The nanobody covers a surface built mostly from β-strands on its target, a DUF4440 domain-containing protein from Sphingomonadaceae. Aromatic and aliphatic side chains lie there among charged ones. All structures and binding outcomes below come from computation, and none has been measured.

Target sequence: MSEQDVREIVARLETVRMDALLRGDVATLDDITSDRYIHIESTGRRRSKAEFLDGLARAEFRFESFDIEENRIIARPEFAYAVGSYRNRIRTREGLNPVKHARHVRIYEKENGVWRNVFHQATESTT

Starting nanobody: DVQLVESGGGSVQAGGSLRLSCAASGRTFTPIIMAWFRQAPGKEREFVVAIILFLGSTSYADSVKGRFTISVDNAKDTVYLQMNSLKPEDTAVYYCAALVLTKDGLLFYGYWGLGTQVTVSS

Numbering is sequential along each chain rather than following an antibody scheme. Every replacement is in the nanobody, and each mutant is compared with the baseline, the best design up to that point.

## Mutant 1: I52→V

I52 in CDR2 rests against the target's F79 and I107. With I52→V, predicted binding is essentially unchanged, and the baseline stays. Valine reaches both partners, so the extra methyl group of isoleucine appears dispensable.

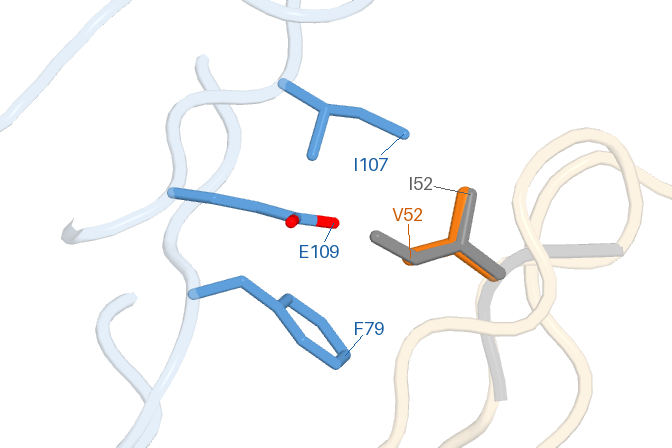
I52→V beside target F79, I107 and E109, with the old side chain gray, the new one orange and target residues blue. Throughout, dashed lines are the polar contacts of just the one model drawn; the discussion ignores those that don't recur across predictions.

## Mutant 2: T102→N

T102 in CDR3 only grazes the target's R103 and T123. The T102→N mutant scores below the baseline and is dropped. Asparagine still brushes T123, and so small a contact change does not explain the decline.

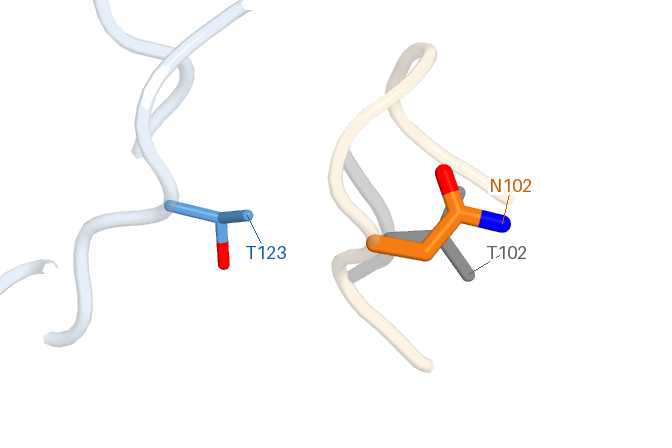
T102→N with target T123.

## Mutant 3: L106→R and G110→D

Neither L106 nor G110, both in CDR3, has a steady target contact. With L106→R and G110→D, the nanobody is expected to be a stronger binder and becomes the baseline. The new residues also lack steady contacts, although nanobody K103 now meets target T123. An indirect effect on the loop is possible, and neither replacement can be credited alone.

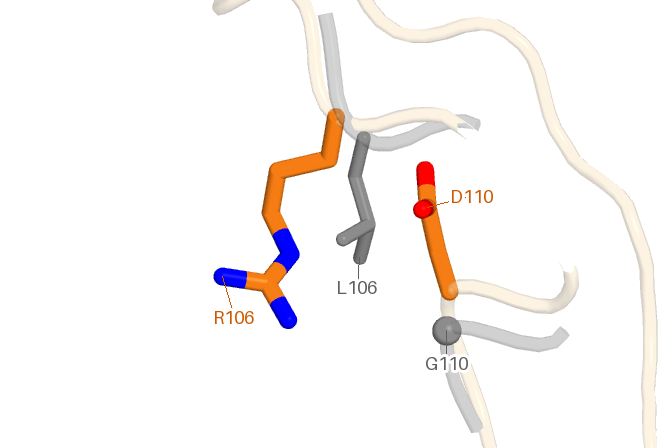
L106→R and G110→D, with no target residue close enough to draw.

## Mutant 4: G105→A and Y109→I

In CDR3, G105 makes a backbone hydrogen bond to target R103, while Y109 lies against target Y81 and hydrogen-bonds to it. Predicted binding is far weaker after G105→A and Y109→I, and both are discarded. Neither new residue holds a contact, and the pose shifts, taking nanobody I32 off target V105 and F119. Losing both polar anchors together may let the nanobody slide.

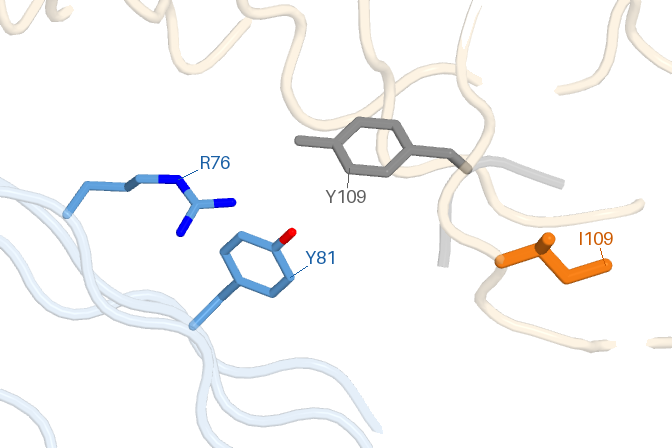
Y109→I with target R76 and Y81.

## Mutant 5: I32→Y and L55→V

I32 in CDR1 touches the target's V105, F119 and Q121, and L55 in CDR2 touches its I38 and V118. Combining I32→Y with L55→V scores far below the baseline, which stands. The model finds no reliable pose, so it is unclear whether tyrosine crowds its site or valine falls short.

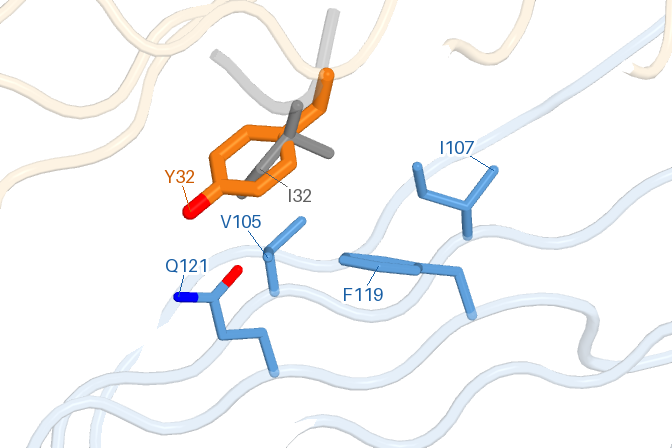
I32→Y with target V105, I107, F119 and Q121.

## Mutant 6: S59→H

S59 in CDR2 hydrogen-bonds to target E78, including its backbone, and contacts F79. S59→H gives stronger predicted binding and is carried forward. Histidine lies against E78, F79 and E109 of the target and hydrogen-bonds to E109. A ring that both covers surface and donates to a carboxylate probably outweighs the losses, which include the bond from nanobody Y109 to target Y81.

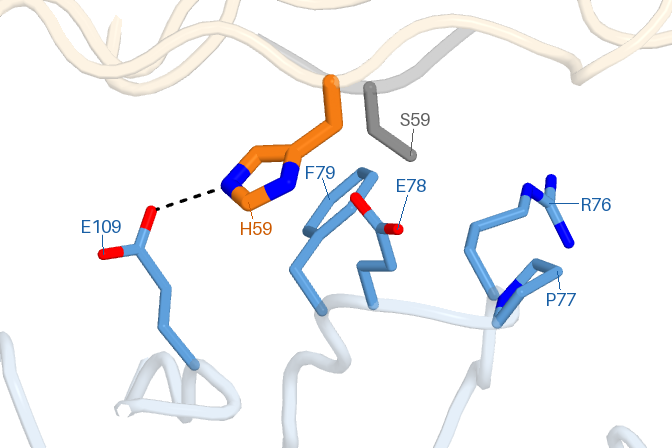
S59→H with target R76, P77, E78, F79 and E109.

## Mutant 7: L99→F

L99 in CDR3 sits against target Y81. The L99→F mutant is expected to be a much weaker binder and is not kept. Phenylalanine contacts target V83 and V105 instead. Although these are hydrophobic partners, the larger, rigid ring may fit the space less well than leucine.

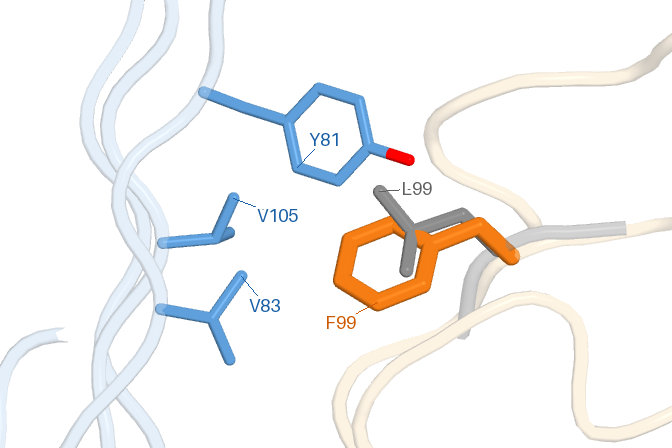
L99→F with target Y81, V83 and V105.

## Mutant 8: A50→I and S57→F

In CDR2, A50 touches target F79 and S57 hydrogen-bonds to target E109. With A50→I and S57→F, predicted binding is far weaker, and the baseline remains. No dependable pose emerges. Both replacements add bulk and one removes a hydrogen-bond donor, so either could be responsible.

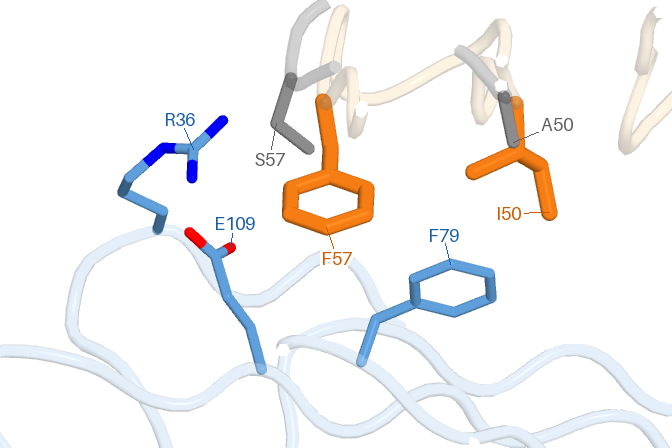
S57→F and A50→I with target R36, F79 and E109.

## Mutant 9: T102→W and L107→D

T102 skims target T123, and its CDR3 neighbor L107 has no lasting contact. The mutant carrying T102→W and L107→D scores about level with the baseline and is not adopted. Tryptophan finds no steady partner, and aspartate only brushes target Y81. Their peripheral placement may explain why such large chemical changes matter little.

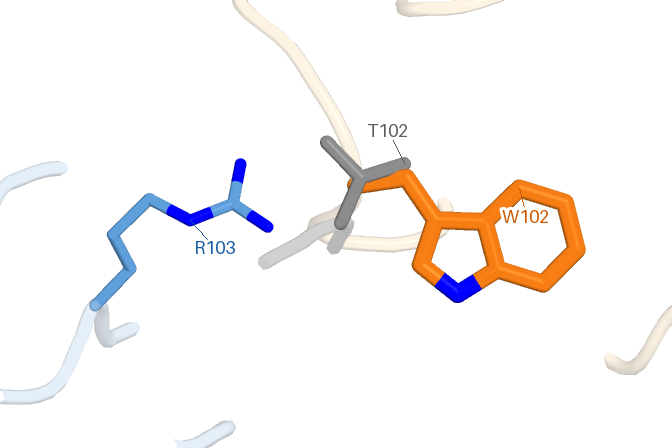
T102→W with target R103.

## Mutant 10: L101→D and G105→Y

L101 in CDR3 spans target R103 to V105 and Q121 to T123, whereas G105 just reaches R103. Predicted binding is much weaker with L101→D and G105→Y, so neither is retained. Aspartate forms a salt bridge with R103 but keeps only T123 among the other partners, and tyrosine meets target E70. The charge pair may be poor compensation for leucine's broad packing, though tyrosine could also contribute.

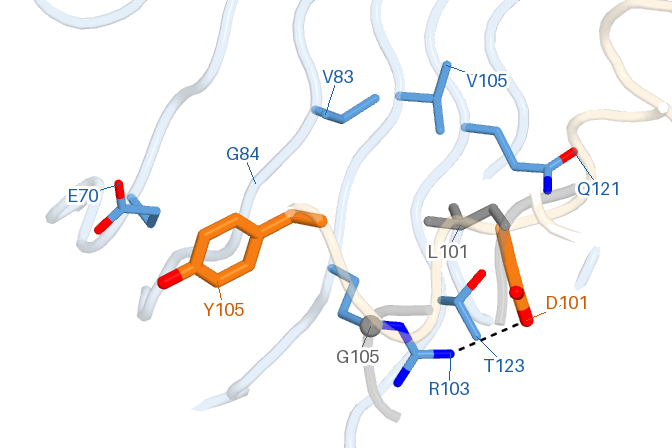
L101→D and G105→Y with target E70, V83, R103, V105, Q121 and T123.

## Mutant 11: H59→F and L99→F

H59 contacts target E78 and F79 and hydrogen-bonds to E109, while L99 contacts target Y81. Together, H59→F and L99→F score far below the baseline and are set aside. F59 keeps histidine's neighbors without the hydrogen bond, and F99 again moves to target V83 and V105. Because L99→F alone produces a large drop, the cost of H59→F is unresolved.

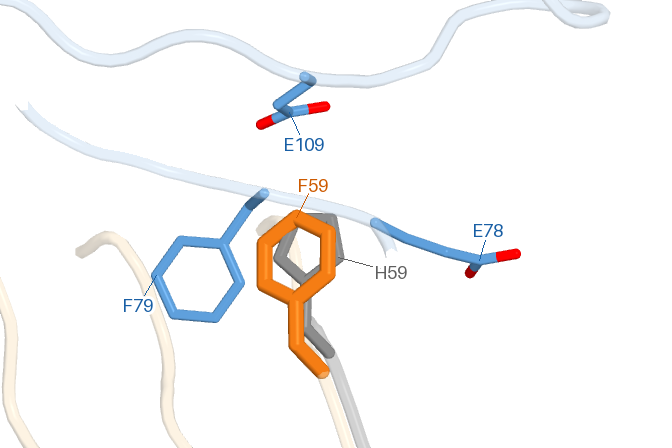
H59→F with target E78, F79 and E109.

## Mutant 12: I32→L and T102→E

I32 lies against target V105 and F119, and T102 lightly touches T123. After I32→L and T102→E, the nanobody is expected to be a weaker binder, leaving the baseline in place. Leucine keeps both partners, and glutamate has no steady one. The contacts offer no clear cause.

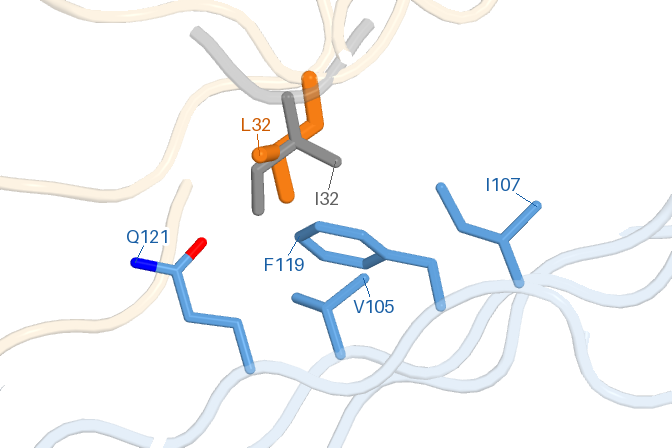
I32→L with target V105, I107, F119 and Q121.

## Mutant 13: L55→N and L101→G

L55 covers target R36, I38 and V118, and L101 bridges the strands carrying target V105 and Q121. The pair L55→N and L101→G scores far below the baseline and is rejected. Asparagine hydrogen-bonds to target E109, glycine makes only glancing contacts, and nanobody F54 moves from target I40 toward I38 and V118. Removing hydrophobic packing at two sites probably costs more than the new bond returns.

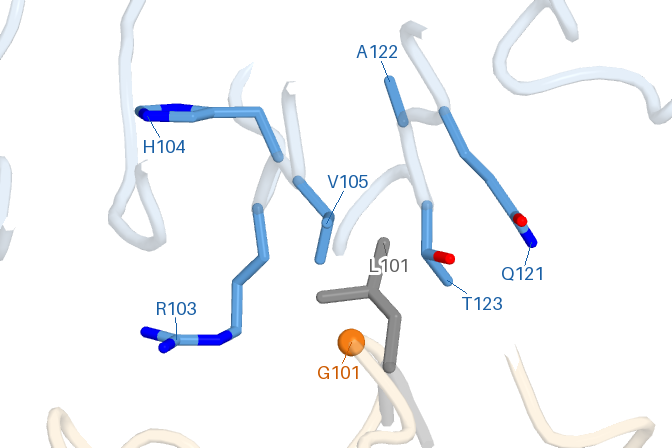
L101→G with target R103, H104, V105, Q121, A122 and T123.

## Mutant 14: P31→R and G105→E

P31 in CDR1 has no steady contact, and G105 grazes target R103. Predicted binding is stronger with P31→R and G105→E, and this mutant becomes the baseline. Neither new side chain holds on to the target. Elsewhere, nanobody F37, R106 and F108 gain target R76, T123 and Q121, respectively, while I32 loses V105 and F119 and L101 loses R103. The benefit may come from resettled loops, but the two replacements are not separated.

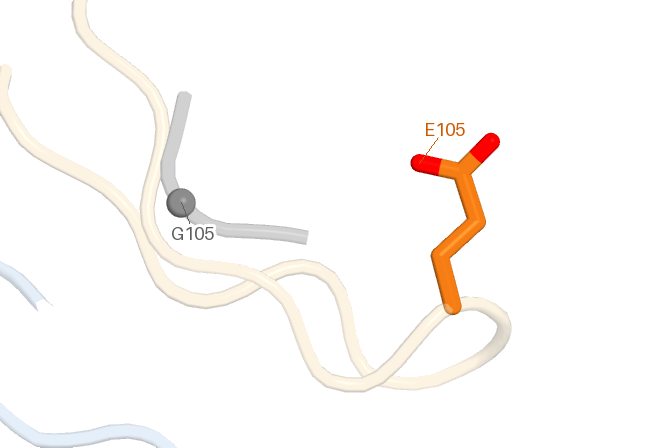
G105→E, with the old binder laid onto the new pose and no target residue close enough to draw.

## Mutant 15: I33→L and S57→A

I33 in CDR1 nestles among target F79, Y81 and I107, and S57 donates its hydrogen bond to E109. With I33→L and S57→A, the mutant is expected to be a far weaker binder and is dropped. Leucine retains only F79, and alanine merely brushes target R36 and E109. Both the altered branching and the missing hydroxyl are plausible causes.

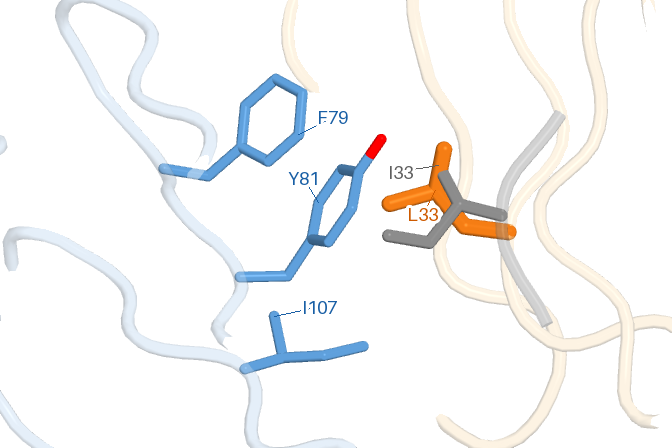
I33→L with target F79, Y81 and I107.

## Mutant 16: I32→L and F108→I

I32 now only skims target I107, F119 and Q121, while F108 in CDR3 covers target R103 to V105, Q121 and T123. I32→L with F108→I scores below the baseline, which is kept. Leucine reaches V105 and F119, but I108 has no steady contact. Losing the aromatic ring is a likely cost, although I32→L also appears in the lower-scoring mutant 12.

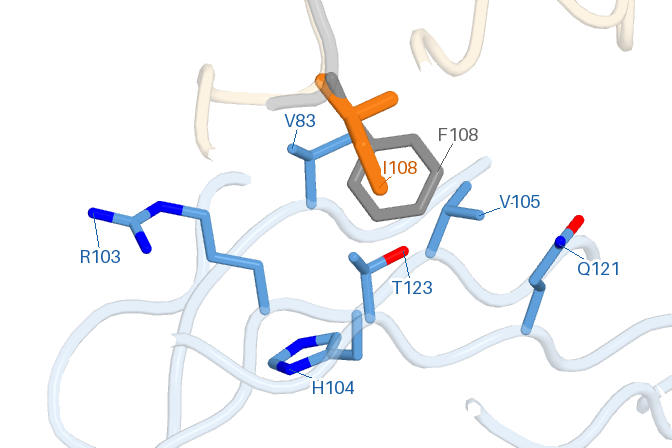
F108→I with target V83, R103, H104, V105, Q121 and T123.

## Mutant 17: H59→S and L99→F

H59 still engages target E78, F79 and E109, and L99 now touches both Y81 and V83. Predicted binding is far weaker with H59→S and L99→F, and neither is kept. Serine contacts only E78, while phenylalanine keeps leucine's partners and adds target V105. The result agrees with mutants 6 and 7, and suggests that extra contacts at position 99 need not mean a better fit.

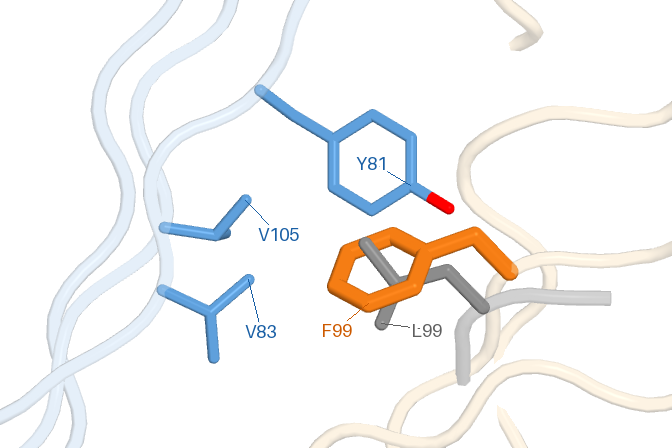
L99→F with target Y81, V83 and V105.

## Mutant 18: S57→H and D110→W

S57 hydrogen-bonds to target E109, and D110 by now forms a salt bridge with target R72 and a hydrogen bond to Y81. The mutant with S57→H and D110→W is expected to be a weaker binder, so the baseline holds. Histidine bonds to both R36 and E109 of the target. Tryptophan keeps a bond to Y81 and rests against it, but nanobody L99 loses that contact and the salt bridge disappears. These losses may outweigh the gains.

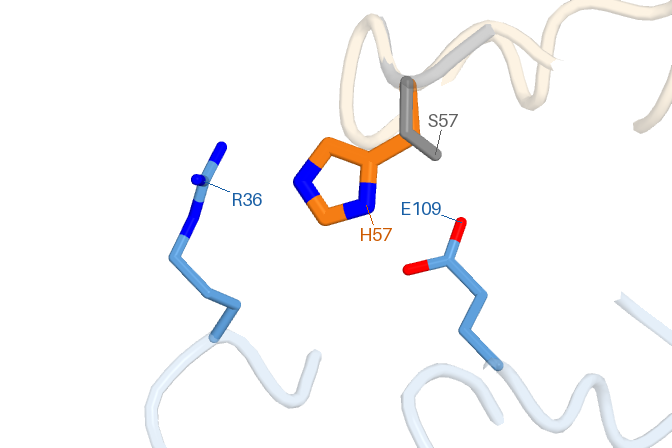
S57→H with target R36 and E109.

## Final design and target preferences

Mutant 14 is the best design overall, carrying P31→R, S59→H, G105→E, L106→R and G110→D. Its predicted binding is far stronger than that of the starting nanobody, and its interface is modelled with confidence.

Final sequence: DVQLVESGGGSVQAGGSLRLSCAASGRTFTRIIMAWFRQAPGKEREFVVAIILFLGSTHYADSVKGRFTISVDNAKDTVYLQMNSLKPEDTAVYYCAALVLTKDERLFYDYWGLGTQVTVSS

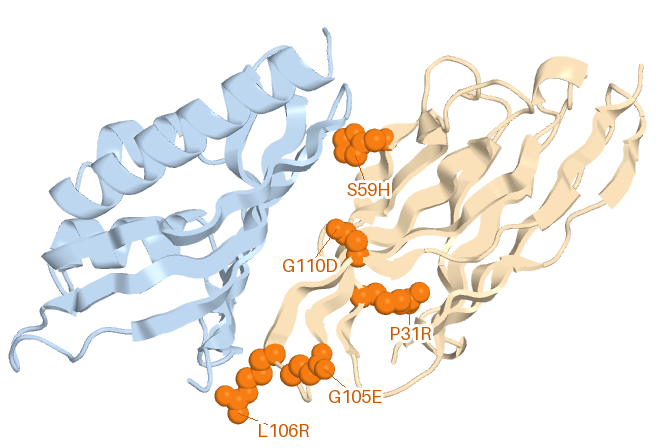
The final complex, with the target pale blue, the nanobody pale orange and side chains that differ from the start as orange spheres.

The predictions favor closely fitted hydrophobic side chains across the target's strands. Nanobody I33, A50, I52 and L99 cover target F79, Y81, V83 and I107, supported by framework F37 and F47 at target R76. Nanobody F54 and L55 cover target I38, I40, V118 and F119, and F108 and L101 occupy the area around target V105, Q121 and T123.

At the polar margins, the predictions favor hydrogen-bond donors facing target E109, namely histidine at nanobody position 59 and serine at 57, and an aspartate at 110 facing target R72. Charged residues at 31, 105 and 106 accompany predicted gains, although their individual contributions are unknown. Position 52 tolerates valine.

The clearest change to avoid is phenylalanine at 99. Paired replacements also argue, less directly, against shrinking L55, L101 or F108, swapping I32 or I33 for leucine, and adding bulk at 50 and 57. A new hydrogen bond or salt bridge does not rescue predicted binding in the mutants that give up leucine packing.